# Mutating a nanobody against a bacterial YbaK-domain protein

The target is a bacterial protein containing a YbaK/aminoacyl-tRNA synthetase-associated domain. The site lies at its N-terminus, where a helix turns through a short loop into a strand.

Target sequence: MTPQEQQVATHLASLGIPFTCYEHPPVSTAEEAEKYWAGIDAFHCKNLFLRNQKGDRHYLVIVKHLKRADLRAVADQIGDGRFSFASPERLMTHLGLTPGSVSPFGLINDADHGVRVVLDRDLKAATLVSFHPNINTATITLTWADFLRFLESCGNRVLYVTV

Starting nanobody (VHH), 125 residues: QVQLVESGGGLVQTGGSLRLSCAASGRTDSLLVMGWFRQAPGKEREFVSSINWNNDRTFYANSVKGRFTISRDNAKNTVYLQMNSLKAEDTAVYYCAAFDLRTRSFNVREAYLYWGQGTQVTVSS

Predicted complex (target, then binder):
């Protein structure tokens, strides 16, 4: 296991969260990952790390991987001005991640709990959800209920939107 | 299979101390983490503390930091939870848990969770 994979696995274990980990070649996008996910029965998620126009607030938007996220529509529901993708530097600073490996498990690194988590309401229909374990060479599945327990343990603000 | 047996629960006054023990038996050589969780009446089971089975790194819930200490005795396959400065909100059933990371196929691993039966801790004034 990679160090990132090990850290996520150990964190989930310390919270009593069961999971399955699938290792695969590196993938940088949800589209590239699709061929490895075909045999995995879960809602596969993509994770968009965004900032408001002022640049003083950051949002992690989580949606099904094939869904097209209209950033203006998301921003209008949140009410914090226009959104844009945060830079790789901002991603590393707040979540300790590189592009291609964006994951809600990066919230473990957000000591100030300043990143706001934005969940697509469609995710509530999931039995299992999947995310990279902070590295793009693996995919972890866990139940939706256990993912919410993970988010609660992080202490970050959680919002729901319709994407 | 891993089997977990808790002991050391009981009734204690506010400010008092208890030491919980959890003995692990069976296939323990592939364990990832052992820890303690608790469930108060009407609440969901919550994390208390854990220890990494390989390097002894420890984690604590914020509500217990500075008051509880997790440790282990590798020779006896036993994990301990020393609970000091107990408060009424610490009243719960305490469960020992063990996480085993198993290979299901060459590229798939599964975190399998074992639970003990639980031991009651009651903190009274």
């Amino acid at each position: 296991m990679t160090p990132q994979e090990q850290q996520v696995a150990t964190h989930l274990a310390s919270l009593g969260i069961p999971f399955t980990c699938y290792e695969h070649p590196p993938v940088s996008t949800a589209e590239e990952a699709e061929k490895y996910w075909a045999g995995i029965d879960a809602f596969h998620c993509k994770n968009l790390f965004l900032r408001n126009q002022k640049g003083d607030r950051h949002y992690l938007v989580i949606v099904k991987h094939l869904k097209r996220a209209d950033l203006r529509a998301v921003a209008d529901q949140i009410g914090d001005g226009r959104f844009s993708f945060a830079s790789p530097e901002r991603l590393m600073t707040h979540l300790g991640l590189t592009p291609g490996s964006v994951s809600p498990f990066g919230l473990i690194n957000d000591a100030d709990h300043g990143v706001r988590v934005v969940l697509d309401r469609d995710l509530k229909a999931a039995t299992l959800v999947s995310f990279h374990p902070n590295i793009n060479t693996a995919t972890i599945t866990l139940t939706w209920a256990d993912f919410l327990r993970f988010l609660e343990s992080c202490g970050n603000r959680v919002l729901y939107v319709t994407v | 299979q891993v089997q977990l047996v808790e002991s050391g629960g009981g009734l204690v006054q506010t400010g008092g101390s208890l030491r919980l023990s959890c003995a692990a038996s069976g296939r323990t050589d592939s364990l990832l983490v052992m820890g303690w969780f608790r469930q108060a009446p009407g609440k969901e089971r919550e994390f208390v503390s854990s220890i990494n089975w390989n390097n002894d790194r420890t984690f604590y819930a914020n509500s217990v930091k500075g008051r509880f200490t997790i440790s282990r005795d590798n020779a006896k396959n036993t994990v301990y939870l020393q609970m000091n400065s107990l408060k009424a909100e610490d009243t719960a059933v305490y469960y020992c848990a063990a996480f085993d990371l198993r290979t299901r196929s060459f590229n798939v691993r599964e975190a399998y969770l074992y639970w003990g039966q639980g031991t009651q801790v009651t903190v009274s004034s």

Numbering is sequential along each chain, with no antibody scheme. Below, residues 1 to 23 are the target's and residues 30 to 113 are the nanobody's. Initially, the framework, CDR1 and CDR2 meet the helix end around Ala13 to Gly16, while CDR3 follows the strand from Phe19 to Glu23.

All structures and binding calls here are computed, and none has been tested experimentally. Each step mutates the parent sequence, meaning the best design so far.

## The helix and the strand beside it

Step 1 is A111S in CDR3, where alanine rests against Phe19 and shares a backbone hydrogen bond with it. The predicted binding call is a gain, and this becomes the parent sequence. Serine only grazes Ala13, Ile17 and Pro18, but the nanobody shifts, bringing Phe59 onto Leu15 and Phe99 onto Ala9. The benefit may come from that repositioning.

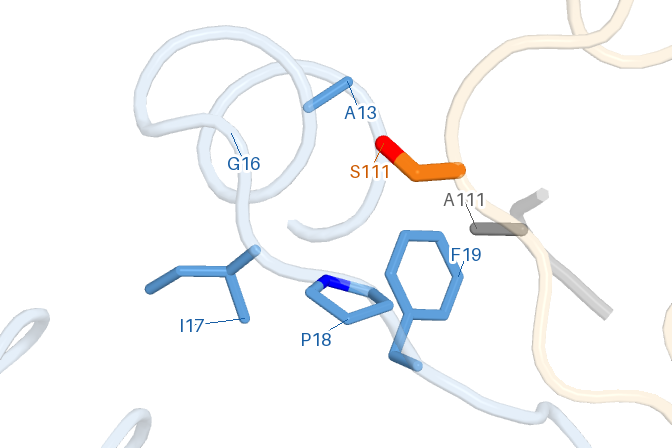
A111S beside target Ala13 and Gly16 to Phe19, with the old side chain gray, the new one orange and target residues blue. Throughout, dashed lines are the polar contacts of just the one model drawn; the discussion ignores those that don't recur across predictions.

Step 2 combines L32I in CDR1 with S50Y in CDR2. Leu32 touches Gln6, and Ser50 hydrogen-bonds to the Ser14 backbone. On a quick pass, the pair seems to hurt predicted binding badly. Ile32 meets Ala9, while Tyr50 lies against Thr10 and Ser14 without the hydrogen bond. Phe59 leaves the helix as the pose shifts, perhaps because tyrosine needs too much room.

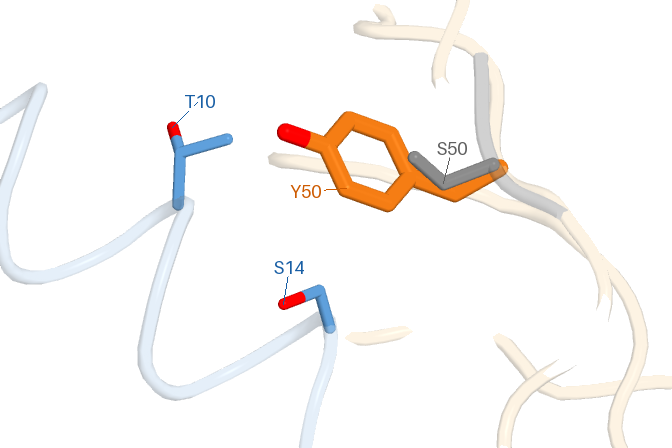
S50Y with target Thr10 and Ser14, the old binder laid onto the new pose.

Step 3 makes S105Y, R109T and Y112D in CDR3. Ser105 and Arg109 only brush the strand region, whereas Tyr112 contacts Ala13 and hydrogen-bonds to its backbone. I'd call this a heavy loser for predicted binding. No reliable pose emerges. Losing the Tyr112 anchor is a plausible cause, though the mutations cannot be separated.

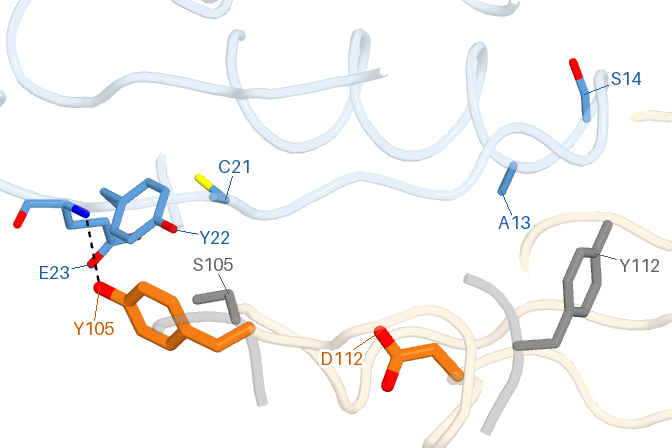
S105Y and Y112D with target Ala13, Ser14 and Cys21 to Glu23.

Step 4 brings F99L, N107R and S111F. Phe99 spans Ala9, Ala13 and Phe19, Asn107 hydrogen-bonds to Tyr22, and Ser111 makes only glancing contact. The computed call is a large loss. Arg107 pairs with the Glu23 backbone and Phe111 reaches Met1, Ala9 and Phe19, but Leu99 keeps only Ala13. The shifted pose also weakens contact at the helix end, which may outweigh the additions.

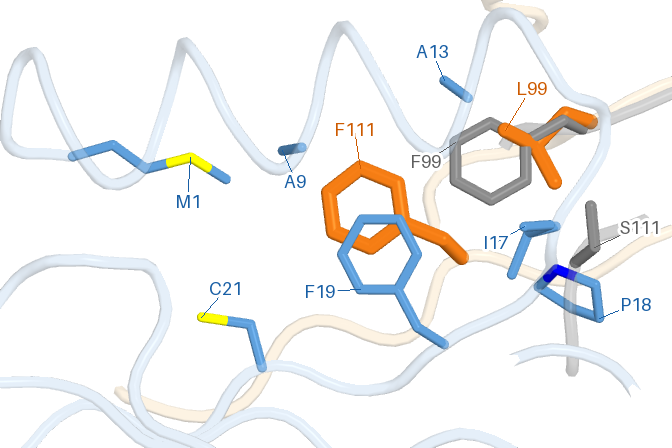
F99L and S111F with target Met1, Ala9, Ala13, Ile17 to Phe19 and Cys21, the old binder laid onto the new pose.

## CDR3 along the strand, CDR1 and CDR2 on the helix

Step 5 is R109D alone, replacing an arginine that skims Pro18, Phe19 and Thr20. At first pass, it seems to hurt modelled binding severely. Aspartate just grazes Pro18, and Phe106 loses Glu23. These small changes explain little, though a negative charge may be unwelcome near the target's Asp146.

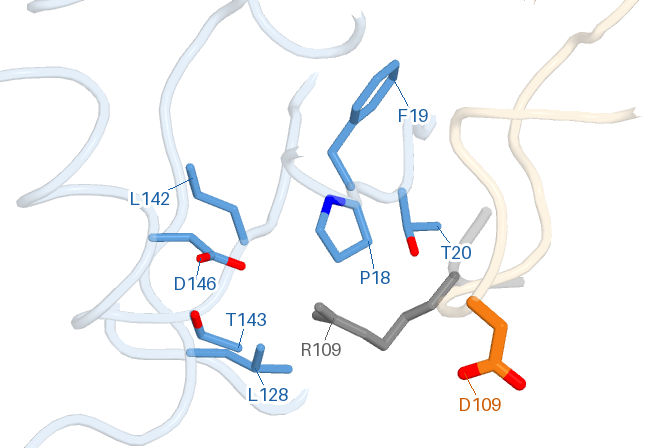
R109D with target Pro18 to Thr20, Leu128, Leu142, Thr143 and Asp146.

Step 6 pairs R109S with S111Y, both at lightly engaged positions near Pro18. I'd rate the pair a big loser in predicted binding. Ser109 and Tyr111 form backbone hydrogen bonds with Cys21 and Phe19, respectively, and the new ring reaches Ala9. However, the pose shifts and Phe99 loses Ala9, suggesting that the two rings compete.

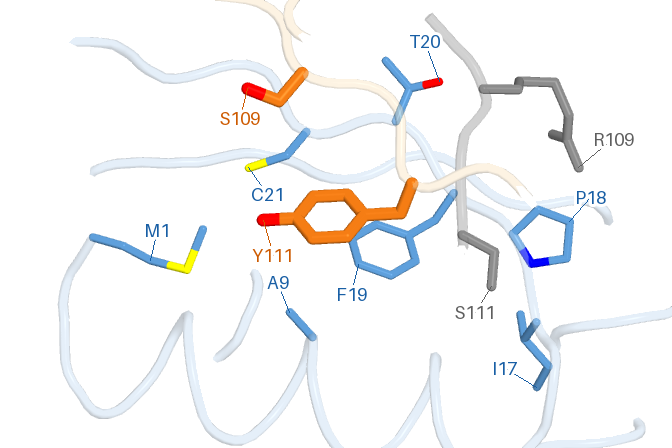
S111Y and R109S with target Met1, Ala9 and Ile17 to Cys21.

Step 7 makes S50R, L101S and Y112S. Ser50 and Tyr112 hydrogen-bond to the helix backbone, and Leu101 touches Met1 and Gln6. The predicted call is a steep loss. The model finds no dependable pose, possibly because several supports along the helix change together.

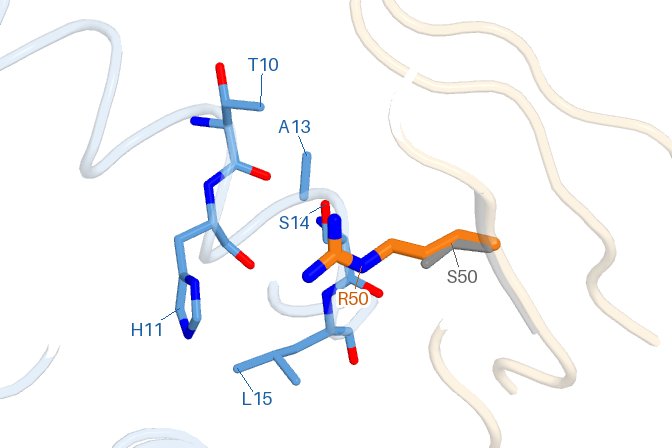
S50R with target Thr10, His11 and Ala13 to Leu15, the variant laid onto the earlier design's pose.

Step 8 combines L32A with R109Y. Leu32 touches Gln6, and Arg109 skims Pro18 to Thr20. A quick look suggests the pair helps predicted binding, and it becomes the parent sequence. Ala32 only brushes Thr10, but Tyr109 settles among Met1, Glu5, Ala9, Phe19, Cys21 and Glu23, hydrogen-bonding to Glu5 and pairing backbones with Cys21. Arg104 also gains a salt bridge to Glu23. A ring bridging helix and strand is the likely benefit, although neither mutation is tested alone.

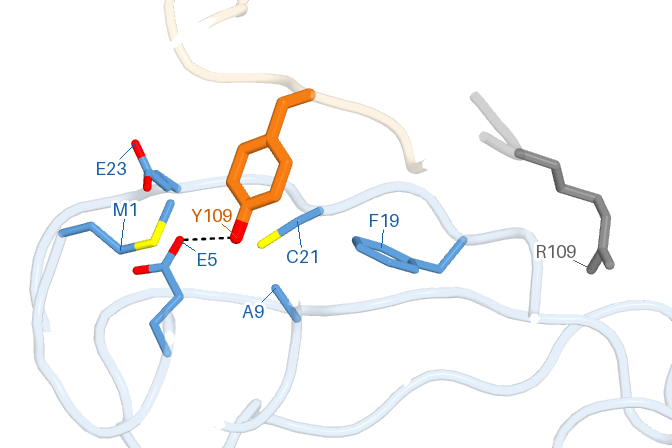
R109Y with target Met1, Glu5, Ala9, Phe19, Cys21 and Glu23, the old binder laid onto the new pose.

Step 9 makes F99M, R104Y and Y109F. Phe99 covers the helix face and Phe19, Arg104 holds the salt bridge, and Tyr109 bonds to Glu5. I'd call the trio a major loser for computed binding. No credible pose results. Removing a ring, a charge and a hydroxyl together leaves the responsible change unclear.

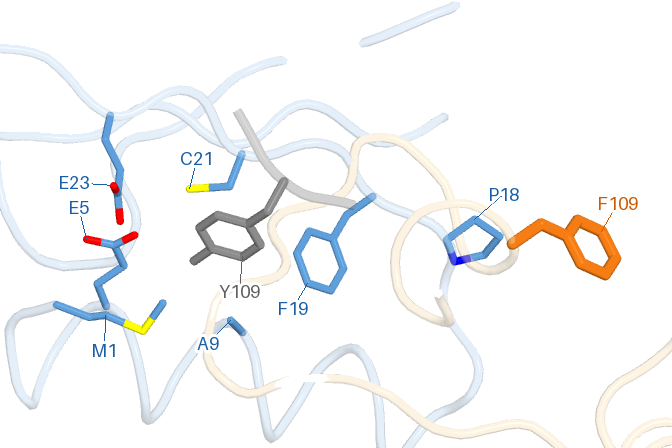
Y109F with target Met1, Glu5, Ala9, Pro18, Phe19, Cys21 and Glu23, the variant laid onto the earlier design's pose.

Step 10 tries S111Y alone. In this parent sequence, Ser111 sits against Phe19 and hydrogen-bonds to its backbone. The modelled call is a large loss. The complex has no trustworthy pose. As in steps 4 and 6, a ring here may crowd the surface around Ala9 and Phe19.

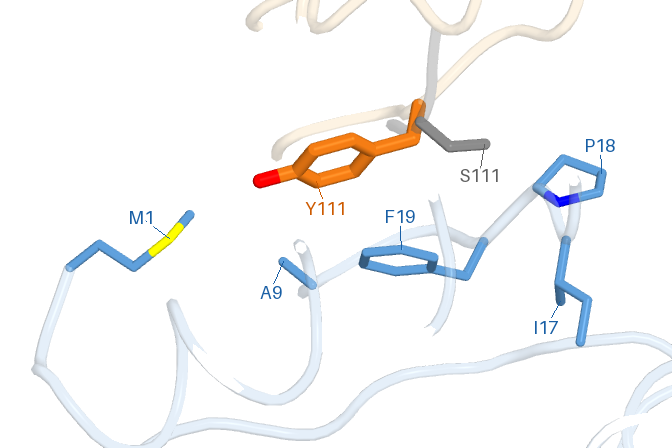
S111Y with target Met1, Ala9 and Ile17 to Phe19.

Step 11 pairs N107D with Y109N. Asn107 hydrogen-bonds to the Glu23 backbone, and Tyr109 bridges helix and strand. On a quick pass, this seems to hurt predicted binding. Both replacements merely skim the region around Thr20, and Val108 loses Tyr22. CDR3 appears to loosen from the strand.

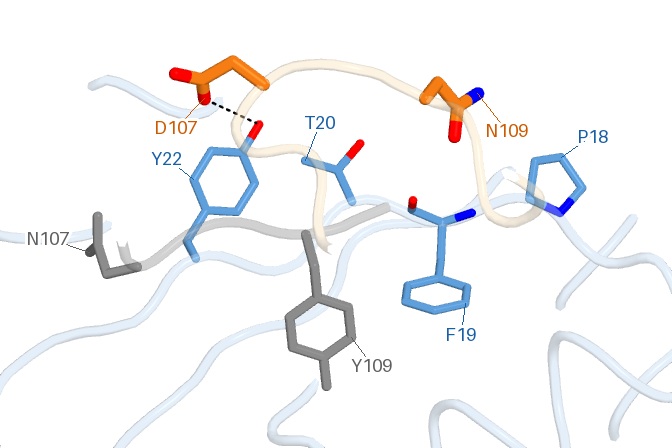
Y109N and N107D with target Pro18 to Thr20 and Tyr22, the old binder laid onto the new pose.

## The rim and the central contacts

Step 12 makes S30H in CDR1, plus T103N and L113A in CDR3. None of the old residues touches the target consistently. I'd call this a winner for predicted binding, and it becomes the parent sequence. The replacements make no stable contact either, so the interface does not explain the gain. An effect on loop shape is possible.

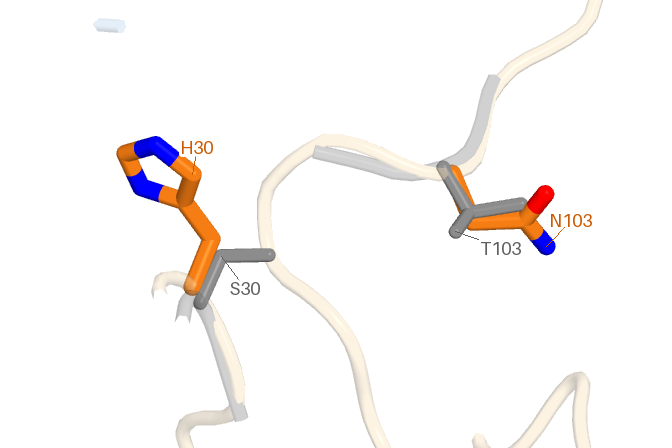
S30H and T103N, with no target residue close enough to draw.

Step 13 combines Y109L with E110I. Tyr109 lies between helix and strand, and Glu110 rests on Thr20. The predicted call is a loss. Both replacements only graze Phe19, Leu109 also brushing Thr20, and the bonds to Glu5 and Cys21 disappear. Hydrophobicity alone seems a poor substitute for tyrosine's reach and hydroxyl.

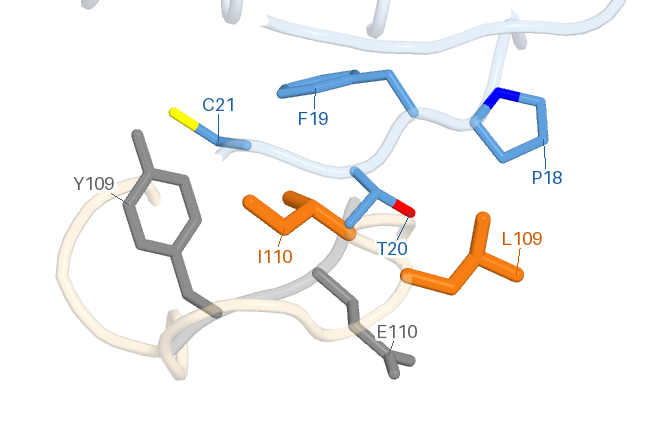
Y109L and E110I with target Pro18 to Cys21, the old binder laid onto the new pose.

Step 14 makes V33L, S50G and E110D. Val33 touches Ala13, Ser50 bonds to the Ser14 backbone, and Glu110 meets Thr20. At first look, these seem to hurt computed binding greatly. Leu33 extends to Thr10 and Ser14, and Asp110 hydrogen-bonds to Thr20, but Gly50 loses its hold and Phe59 leaves Leu15. A less snug fit at the helix end may be responsible.

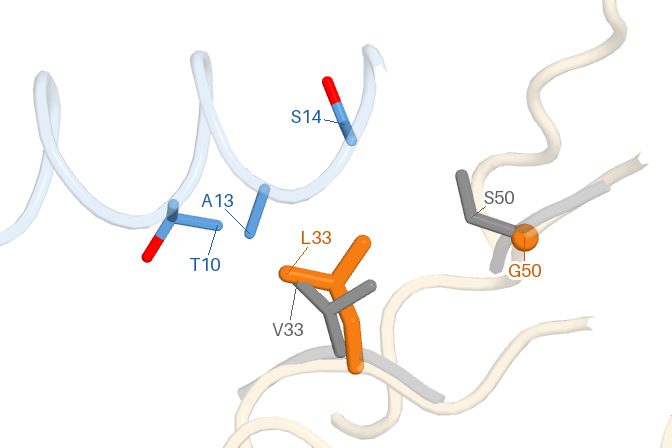
V33L and S50G with target Thr10, Ala13 and Ser14.

Step 15 is E110Y, replacing the glutamate against Thr20. I'd call it a loser for modelled binding. Tyr110 contacts Met1, Phe19 and Cys21, while Val108 now pairs with the Cys21 backbone, suggesting that CDR3 slips along the strand. Losing the Arg104 salt bridge and Phe99's contacts with Ala9 and Thr10 probably costs more than the ring adds.

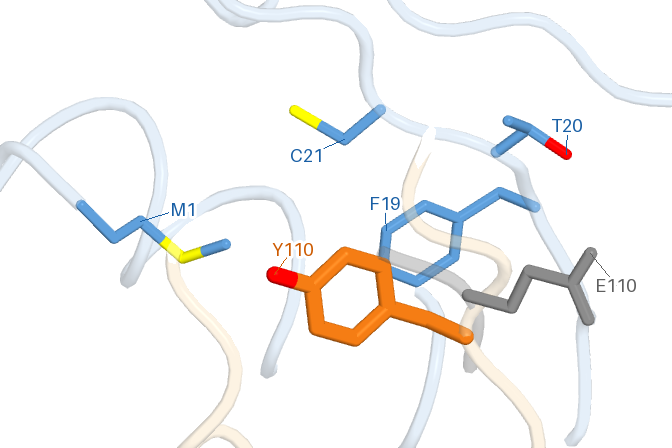
E110Y with target Met1 and Phe19 to Cys21.

Step 16 is S111N, where serine touches Pro18 and pairs backbones with Phe19. The predicted call is a loss. Asparagine still hydrogen-bonds to Phe19, but the backbone pairing goes and Asn107's hold on Glu23 weakens. Even modest extra bulk may displace the loop.

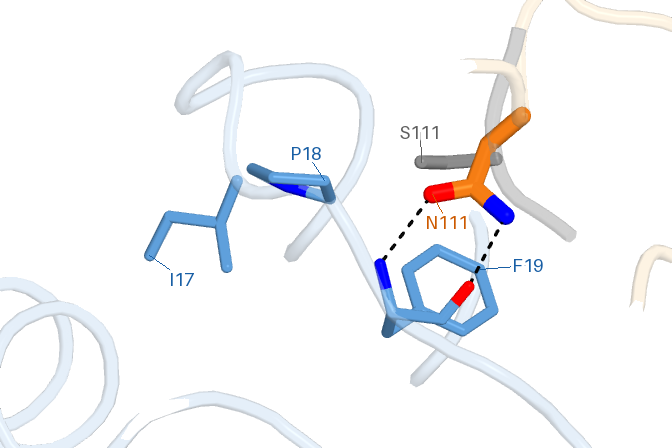
S111N with target Ile17 to Phe19.

## The whole interface

The best design comes from step 12 and carries S30H, L32A, T103N, R109Y, A111S and L113A. It is predicted to bind far better than the starting nanobody, with a confidently modelled interface.

Final sequence: QVQLVESGGGLVQTGGSLRLSCAASGRTDHLAVMGWFRQAPGKEREFVSSINWNNDRTFYANSVKGRFTISRDNAKNTVYLQMNSLKAEDTAVYYCAAFDLRNRSFNVYESYAYWGQGTQVTVSS

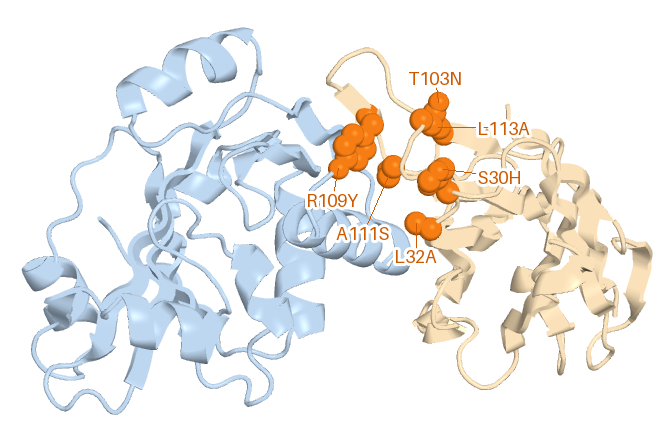
The final complex, with the target pale blue, the binder pale orange and side chains that differ from the start as orange spheres.

Along the target's strand, the predictions favor a CDR3 that pairs backbones through Asn107, Tyr109 and Ser111. Position 109 does best with tyrosine, whose ring lies between helix and strand and whose hydroxyl can reach Glu5. Position 111 favors a small serine, while Glu110 rests on Thr20 and positively charged Arg104 complements Glu23.

On the helix, they favor keeping aromatic Phe99 and Tyr112 over Ala13, a small hydrogen-bonding Ser50 at Ser14, and hydrophobic Phe37, Phe47 and Phe59 around Leu15 and Gly16. This support is less direct, since these residues are mutated only in combinations or not at all.

The predictions argue against aspartate at 109, a ring at 110 and anything larger than serine at 111. Above all, they disfavor new contacts that come at the cost of the existing fit across helix and strand.